A tyrosine set among arginines is the most distinctive feature of the surface to be bound here, because it offers an aromatic face in a strongly positive neighborhood. The surface belongs to a YlxR family protein from Leptolyngbyales, and the binder is a minibinder of 82 residues. The effects on binding described below are estimates drawn from modelled structures, and no experiment has tested them.

Target sequence: MKPNLRCCVSCRKIADKEDFWRIVRVYSTRTVQLDHGMGRSAYLCPTAACLQAAQKKNRLARALRVTVPETLYQVLWQRLAEDSASPRTPDPDATFPSSQASPPVQGLG

Starting binder sequence: QLLKIYLEKFKSYDEFAIFPLPYGLDVQMGRKDDKFLLIIVDKNGNIYFIAESNEFADFESFFEKVADEYEDKIDAIIASLQ

Structure prediction before any mutation:
């Protein structure tokens, strides 16, 4: 048994949990957040193909048995954009999503 | 008395975590090496649920398994205490 193995909700790849984004429905609050928390969880490859498939097919909501807010998807899309085109060093706020679930959305610009 | 006994038990553990549930219940978890223990307990020390495992890396992984397998049962226990 490899207790660290998880499965992507989109492509069903099996790998170490550190290879995935973790999405959690916190048991005590029934709210959805990224990375950390105590509750039912779903795992997703950090790729555009898997994220798009999960969003289109509602795979996170089905796995977590709760509606997933649009803002969660916007945060994940921004992670992909920053990873591929970011001029900056890696984000030091890796444990950050507990209090900040909204994506940084530009206005009409 | 019983709460003191549980506090003494978890003192020997490397890590512990506690979070509340409705109706005065708590989830209390302890880790010693690779062994994890979870109890659901009320203010009087009555235990309503127990889970153990030695196959997880951290509290989050342990609790996600408990939630995946037992959430409906735990919710039913909580509901029965109204």
């Amino acid at each position: 048994m490899k207790p660290n193995l998880r499965c992507c909700v989109s492509c069903r790849k099996i790998a170490d949990k550190e290879d995935f984004w973790r999405i959690v429905r916190v048991y005590s609050t029934r709210t959805v957040q990224l990375d950390h928390g105590m509750g039912r969880s779903a795992y997703l490859c950090p790729t555009a193909a898997c994220l798009q498939a999960a969003q289109k097919k509602n795979r996170l909501a089905r796995a977590l048995r709760v509606t997933v807010p649009e803002t969660l998807y916007q945060v994940l899309w921004q992670r992909l954009a920053e990873d591929s085109a970011s001029p900056r060093t890696p984000d030091p706020d890796a444990t950050f999503p507990s209090s900040q679930a909204s994506p940084p959305v530009q206005g009409l610009g | 008395q019983l709460l003191k006994i549980y506090l003494e038990k978890f003192k020997s553990y490397d890590e512990f975590a506690i979070f509340p549930l409705p109706y005065g219940l708590d989830v209390q978890m302890g880790r010693k090496d690779d062994k994890f223990l979870l109890i659901i307990v009320d203010k009087n020390g009555n235990i309503y649920f127990i889970a153990e495992s030695n196959e997880f890396a951290d509290f989050e992984s342990f609790f996600e398994k408990v939630a995946d397998e037992y959430e409906d049962k735990i919710d039913a226990i909580i509901a029965s205490l109204q």

The tyrosine is Tyr27 of the target. Around it lie Arg6, Arg22, Arg25, Arg30 and Arg40, with Lys17 on a nearby helix, Met38 on an exposed loop, and the N-terminal residues Met1 to Asn4 at one edge. The starting binder meets this surface mainly with its second helix. Glu60, Glu64, Asp68, Glu71, Asp72 and Asp75 of that helix pair with target arginines, while Phe59 and Phe63 lie against Met38. Phe19 and Leu21 on strand 1 and Met29 on strand 2 add further nonpolar contacts. This design is the first template. Each trial alters the current template, and its replacements are kept only if the predicted binding improves.

Trial 1 makes Glu60Ser + Glu64Leu, both on helix 2. The pair is expected to be a much weaker binder, and the template stays. In the template, Glu60 forms a salt bridge with Arg22 of the target and its side chain hydrogen-bonds to the backbone of Gly37. Glu64 pairs with Arg6 and Arg22 and hydrogen-bonds to Ser41 and Tyr43. The model gives no reliable placement for the new side chains. A likely reason for the drop is that both replacements remove negative charge facing arginine.

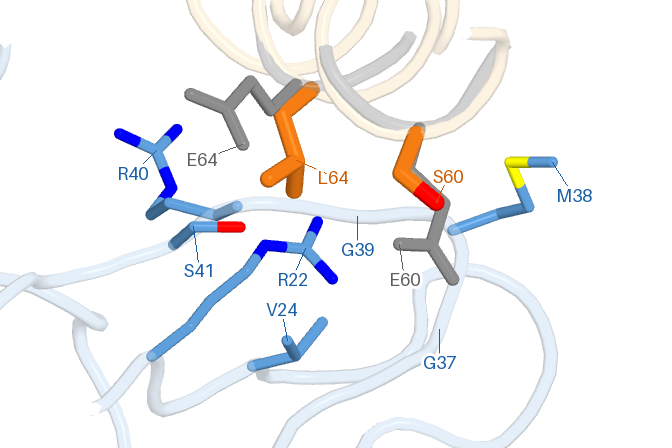
Close-up of Glu60Ser and Glu64Leu laid onto the earlier design's pose, with the old side chains gray, the new ones orange and target residues Arg22, Val24, Gly37, Met38, Gly39, Arg40 and Ser41 blue. Here and below, any dashes link polar atoms that lie close in one sampled model; a bond that most other predictions lack is treated as absent in the text.

Trial 2 combines Leu21Gly on strand 1 with Phe59Leu, Glu60Asp and Ile74Ala on helix 2. The predicted effect is strongly negative, so none is kept. Leu21 lies against Tyr27 of the target, Phe59 against Met38, and Ile74 only grazes Tyr27. Again the modelled interface is too uncertain to read new contacts. Every replacement shortens or removes a side chain, which probably costs reach; even Glu60Asp, which keeps its charge, is smaller. The trial cannot say which change matters most.

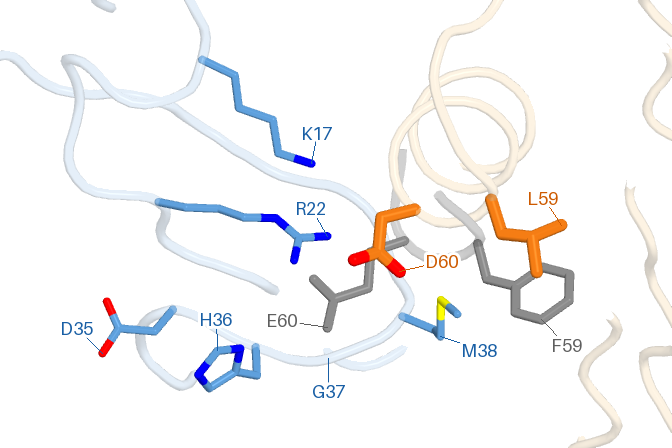
Close-up of Phe59Leu and Glu60Asp beside target residues Lys17, Arg22, Asp35, His36, Gly37 and Met38.

Trial 3 tests Asp58Gln, in the loop before helix 2, together with Glu64Lys. Predicted binding is far weaker, and the template is unchanged. Asp58 forms a salt bridge with Lys17 of the target, and Glu64 holds its place beside Arg6, Arg22, Ser41 and Tyr43. No dependable new contacts emerge. Lysine at position 64 would put positive charge next to arginines, a plausible source of repulsion, though the loss of Asp58's charge may contribute.

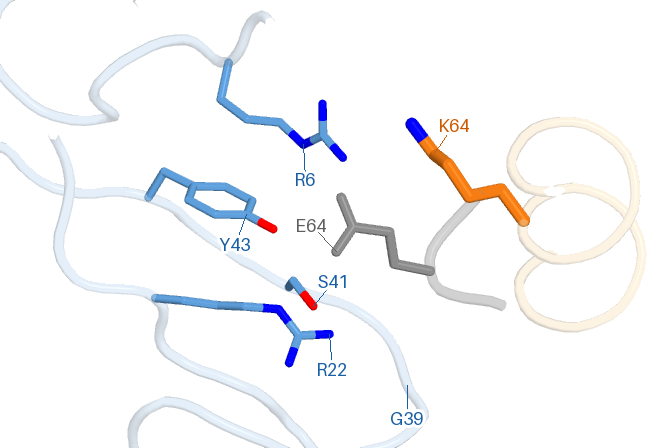
Close-up of Glu64Lys laid onto the earlier design's pose, with target residues Arg6, Arg22, Gly39, Ser41 and Tyr43.

Trial 4 makes Phe59Tyr + Phe63Gln on helix 2. It is predicted to impair binding, and both replacements are dropped. Phe63 touches Tyr27, Met38 and Gly39 of the target; Gln63 keeps only Met38, and Tyr59 has no lasting contact. Glu60 gains a salt bridge with Lys17 but loses its contacts with His36 and Gly37, while Ala57 and Ser61 pick up Asn4. The added polarity probably suits this nonpolar patch poorly, and the gains nearby do not make up for it.

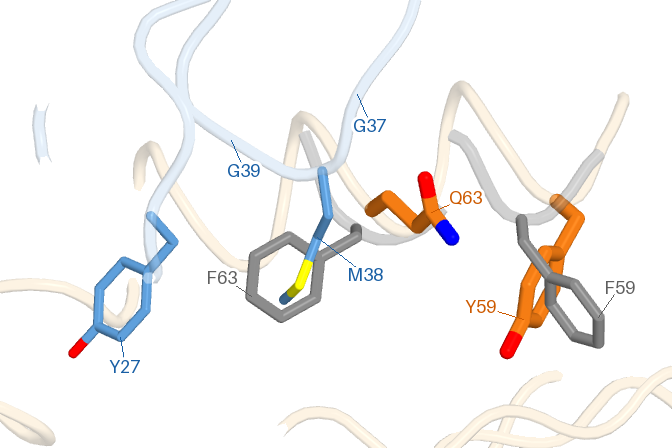
Close-up of Phe59Tyr and Phe63Gln beside target residues Tyr27, Gly37, Met38 and Gly39.

Trial 5 is a single replacement, Asp75Leu, further along helix 2. The variant is expected to be a weaker binder, so Asp75 remains. Asp75 hydrogen-bonds to Tyr27 of the target and forms a salt bridge with Arg30. Leu75 gives up both and rests on Leu108 instead. Glu60 shifts as well, gaining Lys17 and losing His36 and Gly37. A nonpolar side chain cannot answer the charge of Arg30, which likely accounts for at least part of the loss.

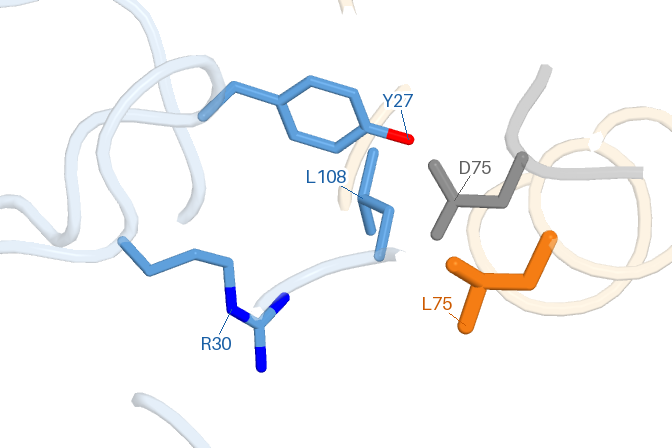
Close-up of Asp75Leu beside target residues Tyr27, Arg30 and Leu108.

Trial 6 introduces Glu60Arg + Glu71Lys, both on helix 2. The predicted effect is negative and large, and neither is retained. Glu60 pairs with Arg22 of the target; Glu71 pairs with Arg25 and Arg40 and also lies against Tyr27. The model cannot settle where the new side chains go. Both replacements reverse a charge that faces arginine, so repulsion is the simplest inference, without showing which position suffers more.

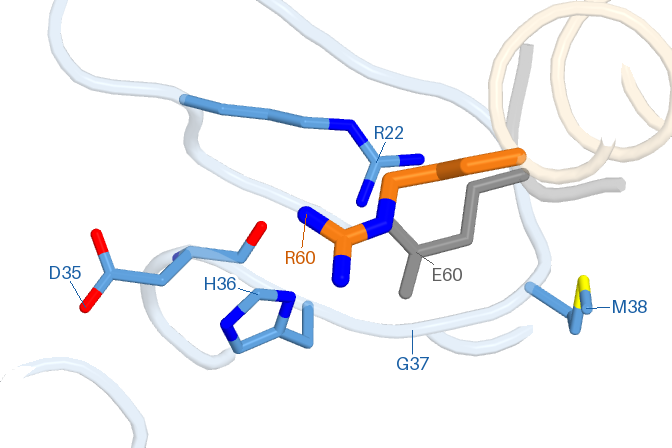
Close-up of Glu60Arg laid onto the earlier design's pose, with target residues Arg22, Asp35, His36, Gly37 and Met38.

Trial 7 places Ala17Met on strand 1 and Ala57Tyr in the loop before helix 2. It is predicted to improve binding, and both replacements enter the template. Ala17 has no lasting target contact, whereas Met17 reaches Met38. Ala57 merely brushes Asn4 of the target; Tyr57 rests on it and its side chain hydrogen-bonds to the backbone of Lys2. Phe59 lets go of Met38 in the process. Larger side chains probably help by reaching target surface that alanine leaves uncovered.

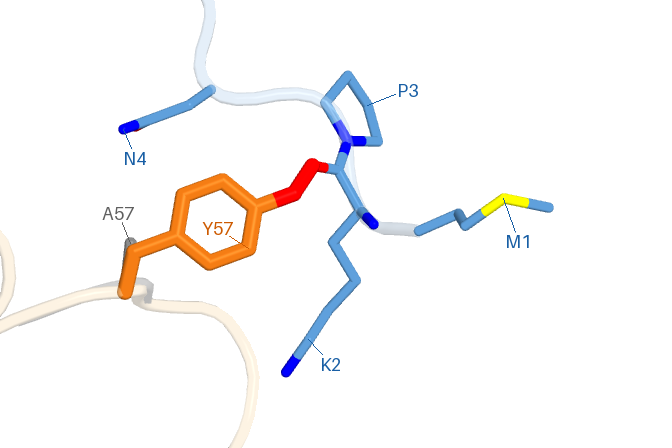
Close-up of Ala57Tyr beside target residues Met1, Lys2, Pro3 and Asn4.

Trial 8 adds Ile40Leu on strand 3 and Ala67Met on helix 2. Predicted binding is stronger, and the template now carries both. Position 40 touches nothing on the target before or after. Ala67 contacts Gly39, while Met67 covers Tyr27, Gly39 and Arg40, and its backbone hydrogen-bonds to Arg40. Leu21 also gains Ser28, Tyr57 gains Pro3, and Asp75 gains packing against Tyr27. Methionine's longer nonpolar side chain likely explains the wider contact at position 67, although the share owed to Ile40Leu is unknown.

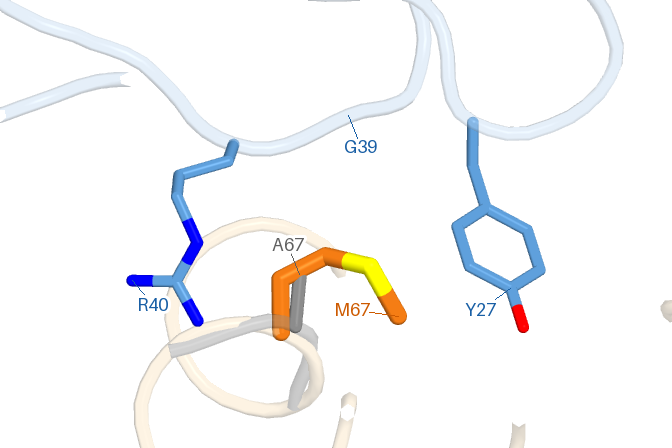
Close-up of Ala67Met, with the old binder laid onto the new pose, beside target residues Tyr27, Gly39 and Arg40.

Trial 9 brings together Pro20Ala on strand 1, Gln28Lys on strand 2, Tyr57Ile in the loop and Lys65Glu on helix 2. The combination is expected to be a far weaker binder, and the template stands. Ile57 still lies against Lys2, Pro3 and Asn4 of the target but cannot make the side-chain hydrogen bond that Tyr57 makes to the backbone of Pro3. Pro20 loses a marginal touch on Ser28; positions 28 and 65 have no target contact in either form. Leu21 also loses Ser28, and Asp34 loses its salt bridge with Lys2. These changes look modest beside so large a drop, which remains only partly explained.

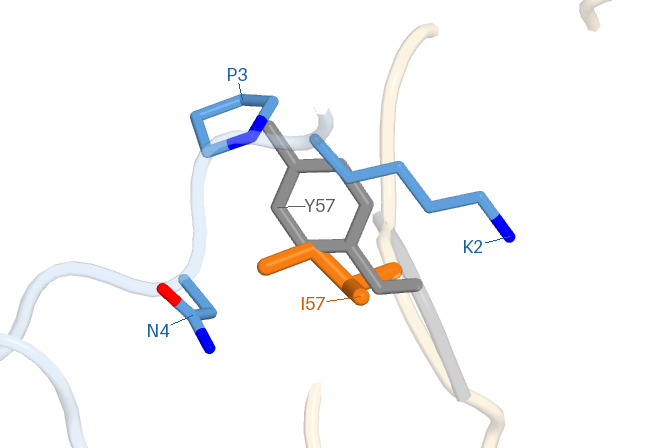
Close-up of Tyr57Ile beside target residues Lys2, Pro3 and Asn4.

Trial 10 makes one replacement, Gln28Met on strand 2. The predicted effect is positive, and Met28 joins the template. Neither glutamine nor methionine touches the target here, and no other contact changes. The interface therefore offers no explanation; an effect within the binder itself is possible but not shown.

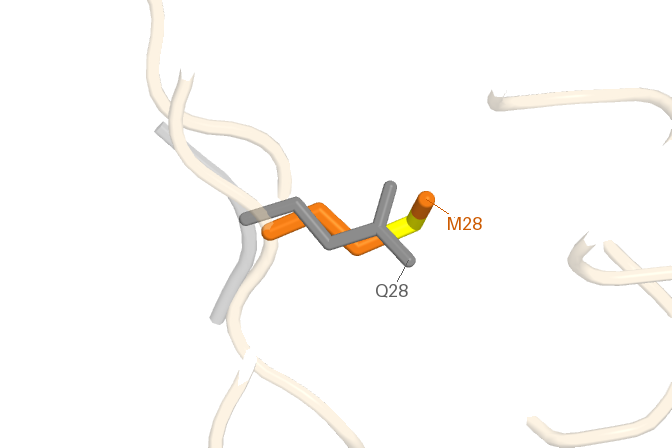
Close-up of Gln28Met, where no target residue is close enough to be drawn.

Trial 11 pairs Ser61Asp with Lys73Glu on helix 2. Predicted binding is essentially unchanged, and the template is kept as it was. Ser61 hydrogen-bonds to Arg6 and Lys17 of the target. Asp61 forms salt bridges with both and hydrogen-bonds to Asn4, but Asp58 loses its own salt bridge with Lys17. Position 73 makes no target contact. One negative partner for Lys17 may simply be taking over from another.

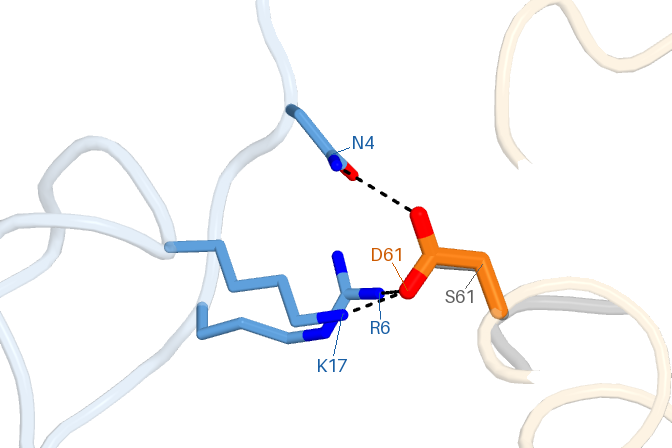
Close-up of Ser61Asp beside target residues Asn4, Arg6 and Lys17.

Trial 12 tries Phe63Tyr + Asp75Glu, both on helix 2. It is predicted to impair binding severely, so Phe63 and Asp75 stay. Phe63 lies against Tyr27, Met38 and Gly39 of the target, and Asp75 binds Tyr27 and Arg30. No trustworthy arrangement replaces these contacts. Tyrosine keeps the ring but adds a polar group, and glutamate keeps the charge but is longer; either could fit badly, and the trial does not separate them.

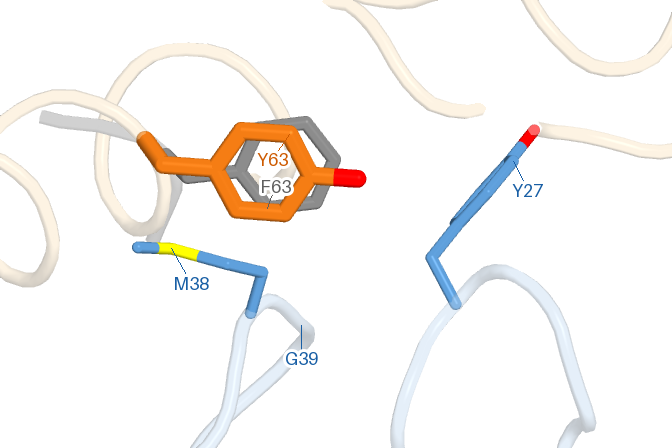
Close-up of Phe63Tyr beside target residues Tyr27, Met38 and Gly39.

Trial 13 combines Tyr57Gly in the loop with Glu64Gln, Met67Ile and Asp72Glu on helix 2. Predicted binding is weaker, and nothing is carried over. Gly57 only skims Asn4, where Tyr57 also covers Met1 and Lys2. Gln64 keeps hydrogen bonds to Arg22, Ser41 and Tyr43 of the target but has no charge for salt bridges with Arg6 and Arg22. Ile67 loses Gly39, and Glu72 no longer reaches Arg65, the salt-bridge partner of Asp72. Lost charge and lost surface probably both count, in proportions the trial cannot reveal.

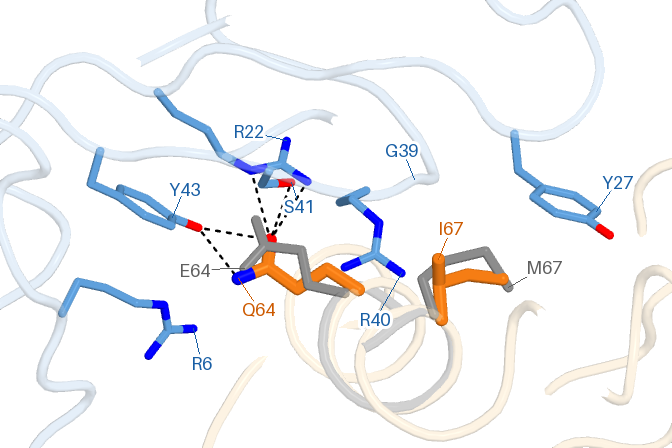
Close-up of Glu64Gln and Met67Ile, with the old binder laid onto the new pose, beside target residues Arg6, Arg22, Tyr27, Gly39, Arg40, Ser41 and Tyr43.

Trial 14 makes Phe19Ala on strand 1 and Asp75Met on helix 2. The variant is expected to be a much weaker binder, and the template holds. Phe19 lies against Met38 of the target; Ala19 touches Tyr27 instead. Met75 has no stable contact, so the links to Tyr27 and Arg30 disappear. The backbone of Pro20 gains a hydrogen bond to Tyr27, but Met67 and Glu71 lose their packing there, and Leu21 loses Ser28. Losing an aromatic side chain and a negative charge together is a reasonable explanation.

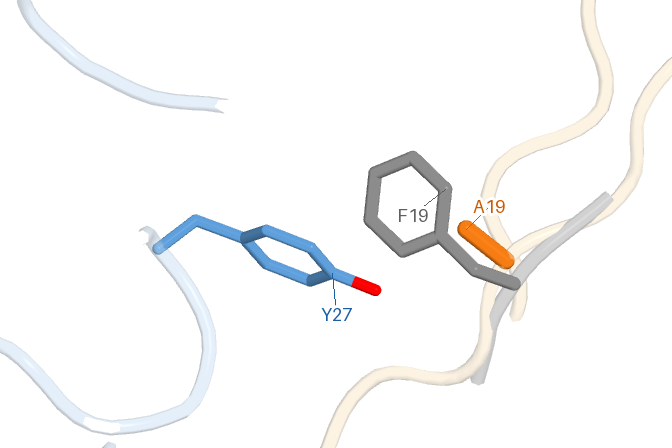
Close-up of Phe19Ala, with the old binder laid onto the new pose, beside target residue Tyr27.

Trial 15 is Leu37Phe alone, on strand 3. The predicted effect is negative, and Leu37 remains. Neither side chain meets the target. Elsewhere, Asp34 loses its salt bridge with Lys2 and Asp58 loses the one with Lys17. The larger phenylalanine may disturb the binder enough to shift these acids, but the contacts do not establish this.

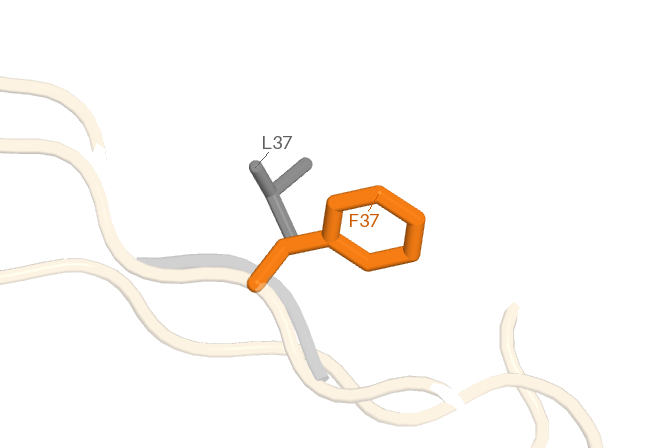
Close-up of Leu37Phe, where no target residue is close enough to be drawn.

Trial 16 is Glu71Arg alone, on helix 2. It is predicted to impair binding by a large margin, and Glu71 is kept. In the current template Glu71 forms salt bridges with Arg25, Arg30 and Arg40 of the target and lies against Tyr27. The new arginine has no clear modelled position. Placing positive charge among those arginines is very likely unfavorable, and here no second replacement shares the blame.

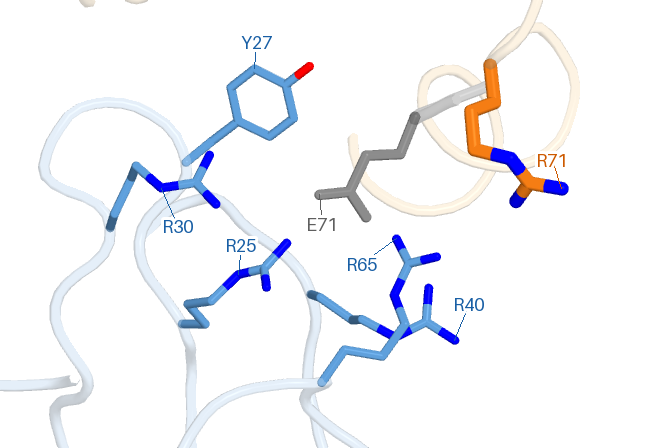
Close-up of Glu71Arg beside target residues Arg25, Tyr27, Arg30, Arg40 and Arg65.

Trial 17 is Ile78Met, near the end of helix 2. The predicted binding is about the same, and isoleucine stays. Ile78 packs against Tyr27 of the target, while Met78 scarcely meets it. Both side chains are nonpolar, and this peripheral contact appears to carry little weight.

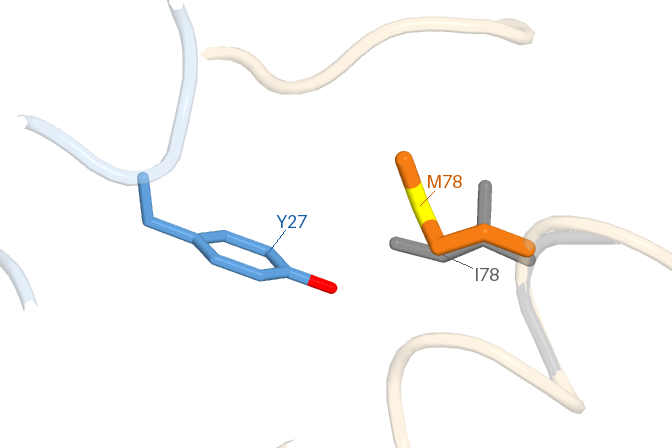
Close-up of Ile78Met, with the old binder laid onto the new pose, beside target residue Tyr27.

Trial 18 joins Ile50Val and Ser53Gly on strand 4, Glu55Gly in the following loop, and Ser61Asp on helix 2. Predicted binding is stronger, and all four replacements are adopted. Positions 50 and 53 make no target contact. Glu55 barely meets Lys2, whereas the backbone of Gly55 hydrogen-bonds to it. Asp61 again forms salt bridges with Arg6 and Lys17 and a hydrogen bond to Asn4, while Asp58 again releases Lys17. Since Ser61Asp brings no clear change when paired with Lys73Glu, the gain may depend on the other replacements or on the combination.

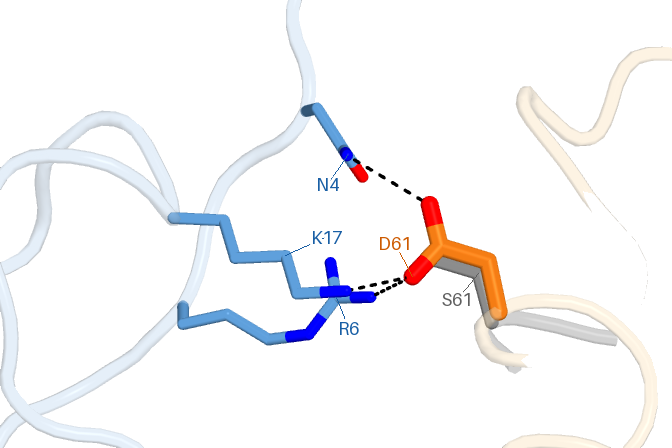
Close-up of Ser61Asp beside target residues Asn4, Arg6 and Lys17.

The template after trial 18 is the overall best, and its predicted binding is far stronger than that of the starting design. It carries Ala17Met, Gln28Met, Ile40Leu, Ile50Val, Ser53Gly, Glu55Gly, Ala57Tyr, Ser61Asp and Ala67Met.

Best binder sequence: QLLKIYLEKFKSYDEFMIFPLPYGLDVMMGRKDDKFLLILVDKNGNIYFVAEGNGFYDFEDFFEKVMDEYEDKIDAIIASLQ

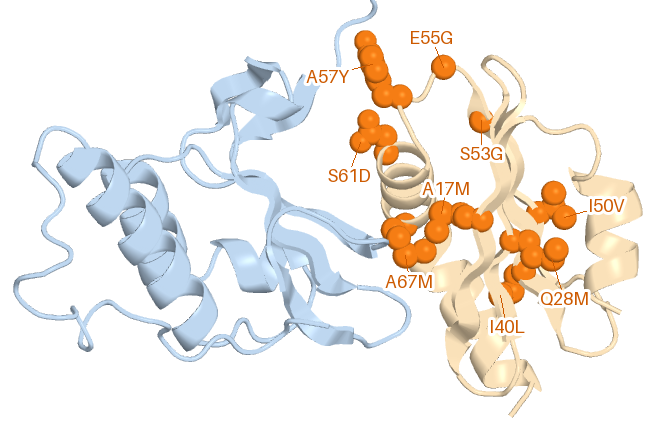
The whole final complex, with the target pale blue, the binder pale orange and the side chains that differ from the start shown as orange spheres.

What this target wants, according to the predictions, is a helix lined with acids. They favor glutamate at positions 60, 64 and 71, facing the arginines. Reversing the charge at 71 is strongly unfavorable by itself; the changes at 60 and 64 also fare badly, but always in company. Aspartate is favored at 75, where leucine alone weakens predicted binding. Asp72 reaches Arg65, though its value is not isolated. Asp61 can take over Lys17 from Asp58, with an uncertain net benefit.

Between the charges, the predictions favor nonpolar side chains against Tyr27 and Met38: phenylalanine at 63 and 19, and methionine at 17 and 67. The support comes from combined replacements, so it is suggestive rather than firm. Phe59 seems less essential as a contact, since the template improves even as it leaves Met38. At the N-terminal edge, Tyr57 looks better than alanine, isoleucine or glycine, again only in combinations.

The main things to avoid are positive charge facing the arginines, and polar or shortened side chains in the nonpolar patch. Positions away from the interface deserve care too: Gln28Met helps and Leu37Phe hurts in the predictions, though neither residue touches the target.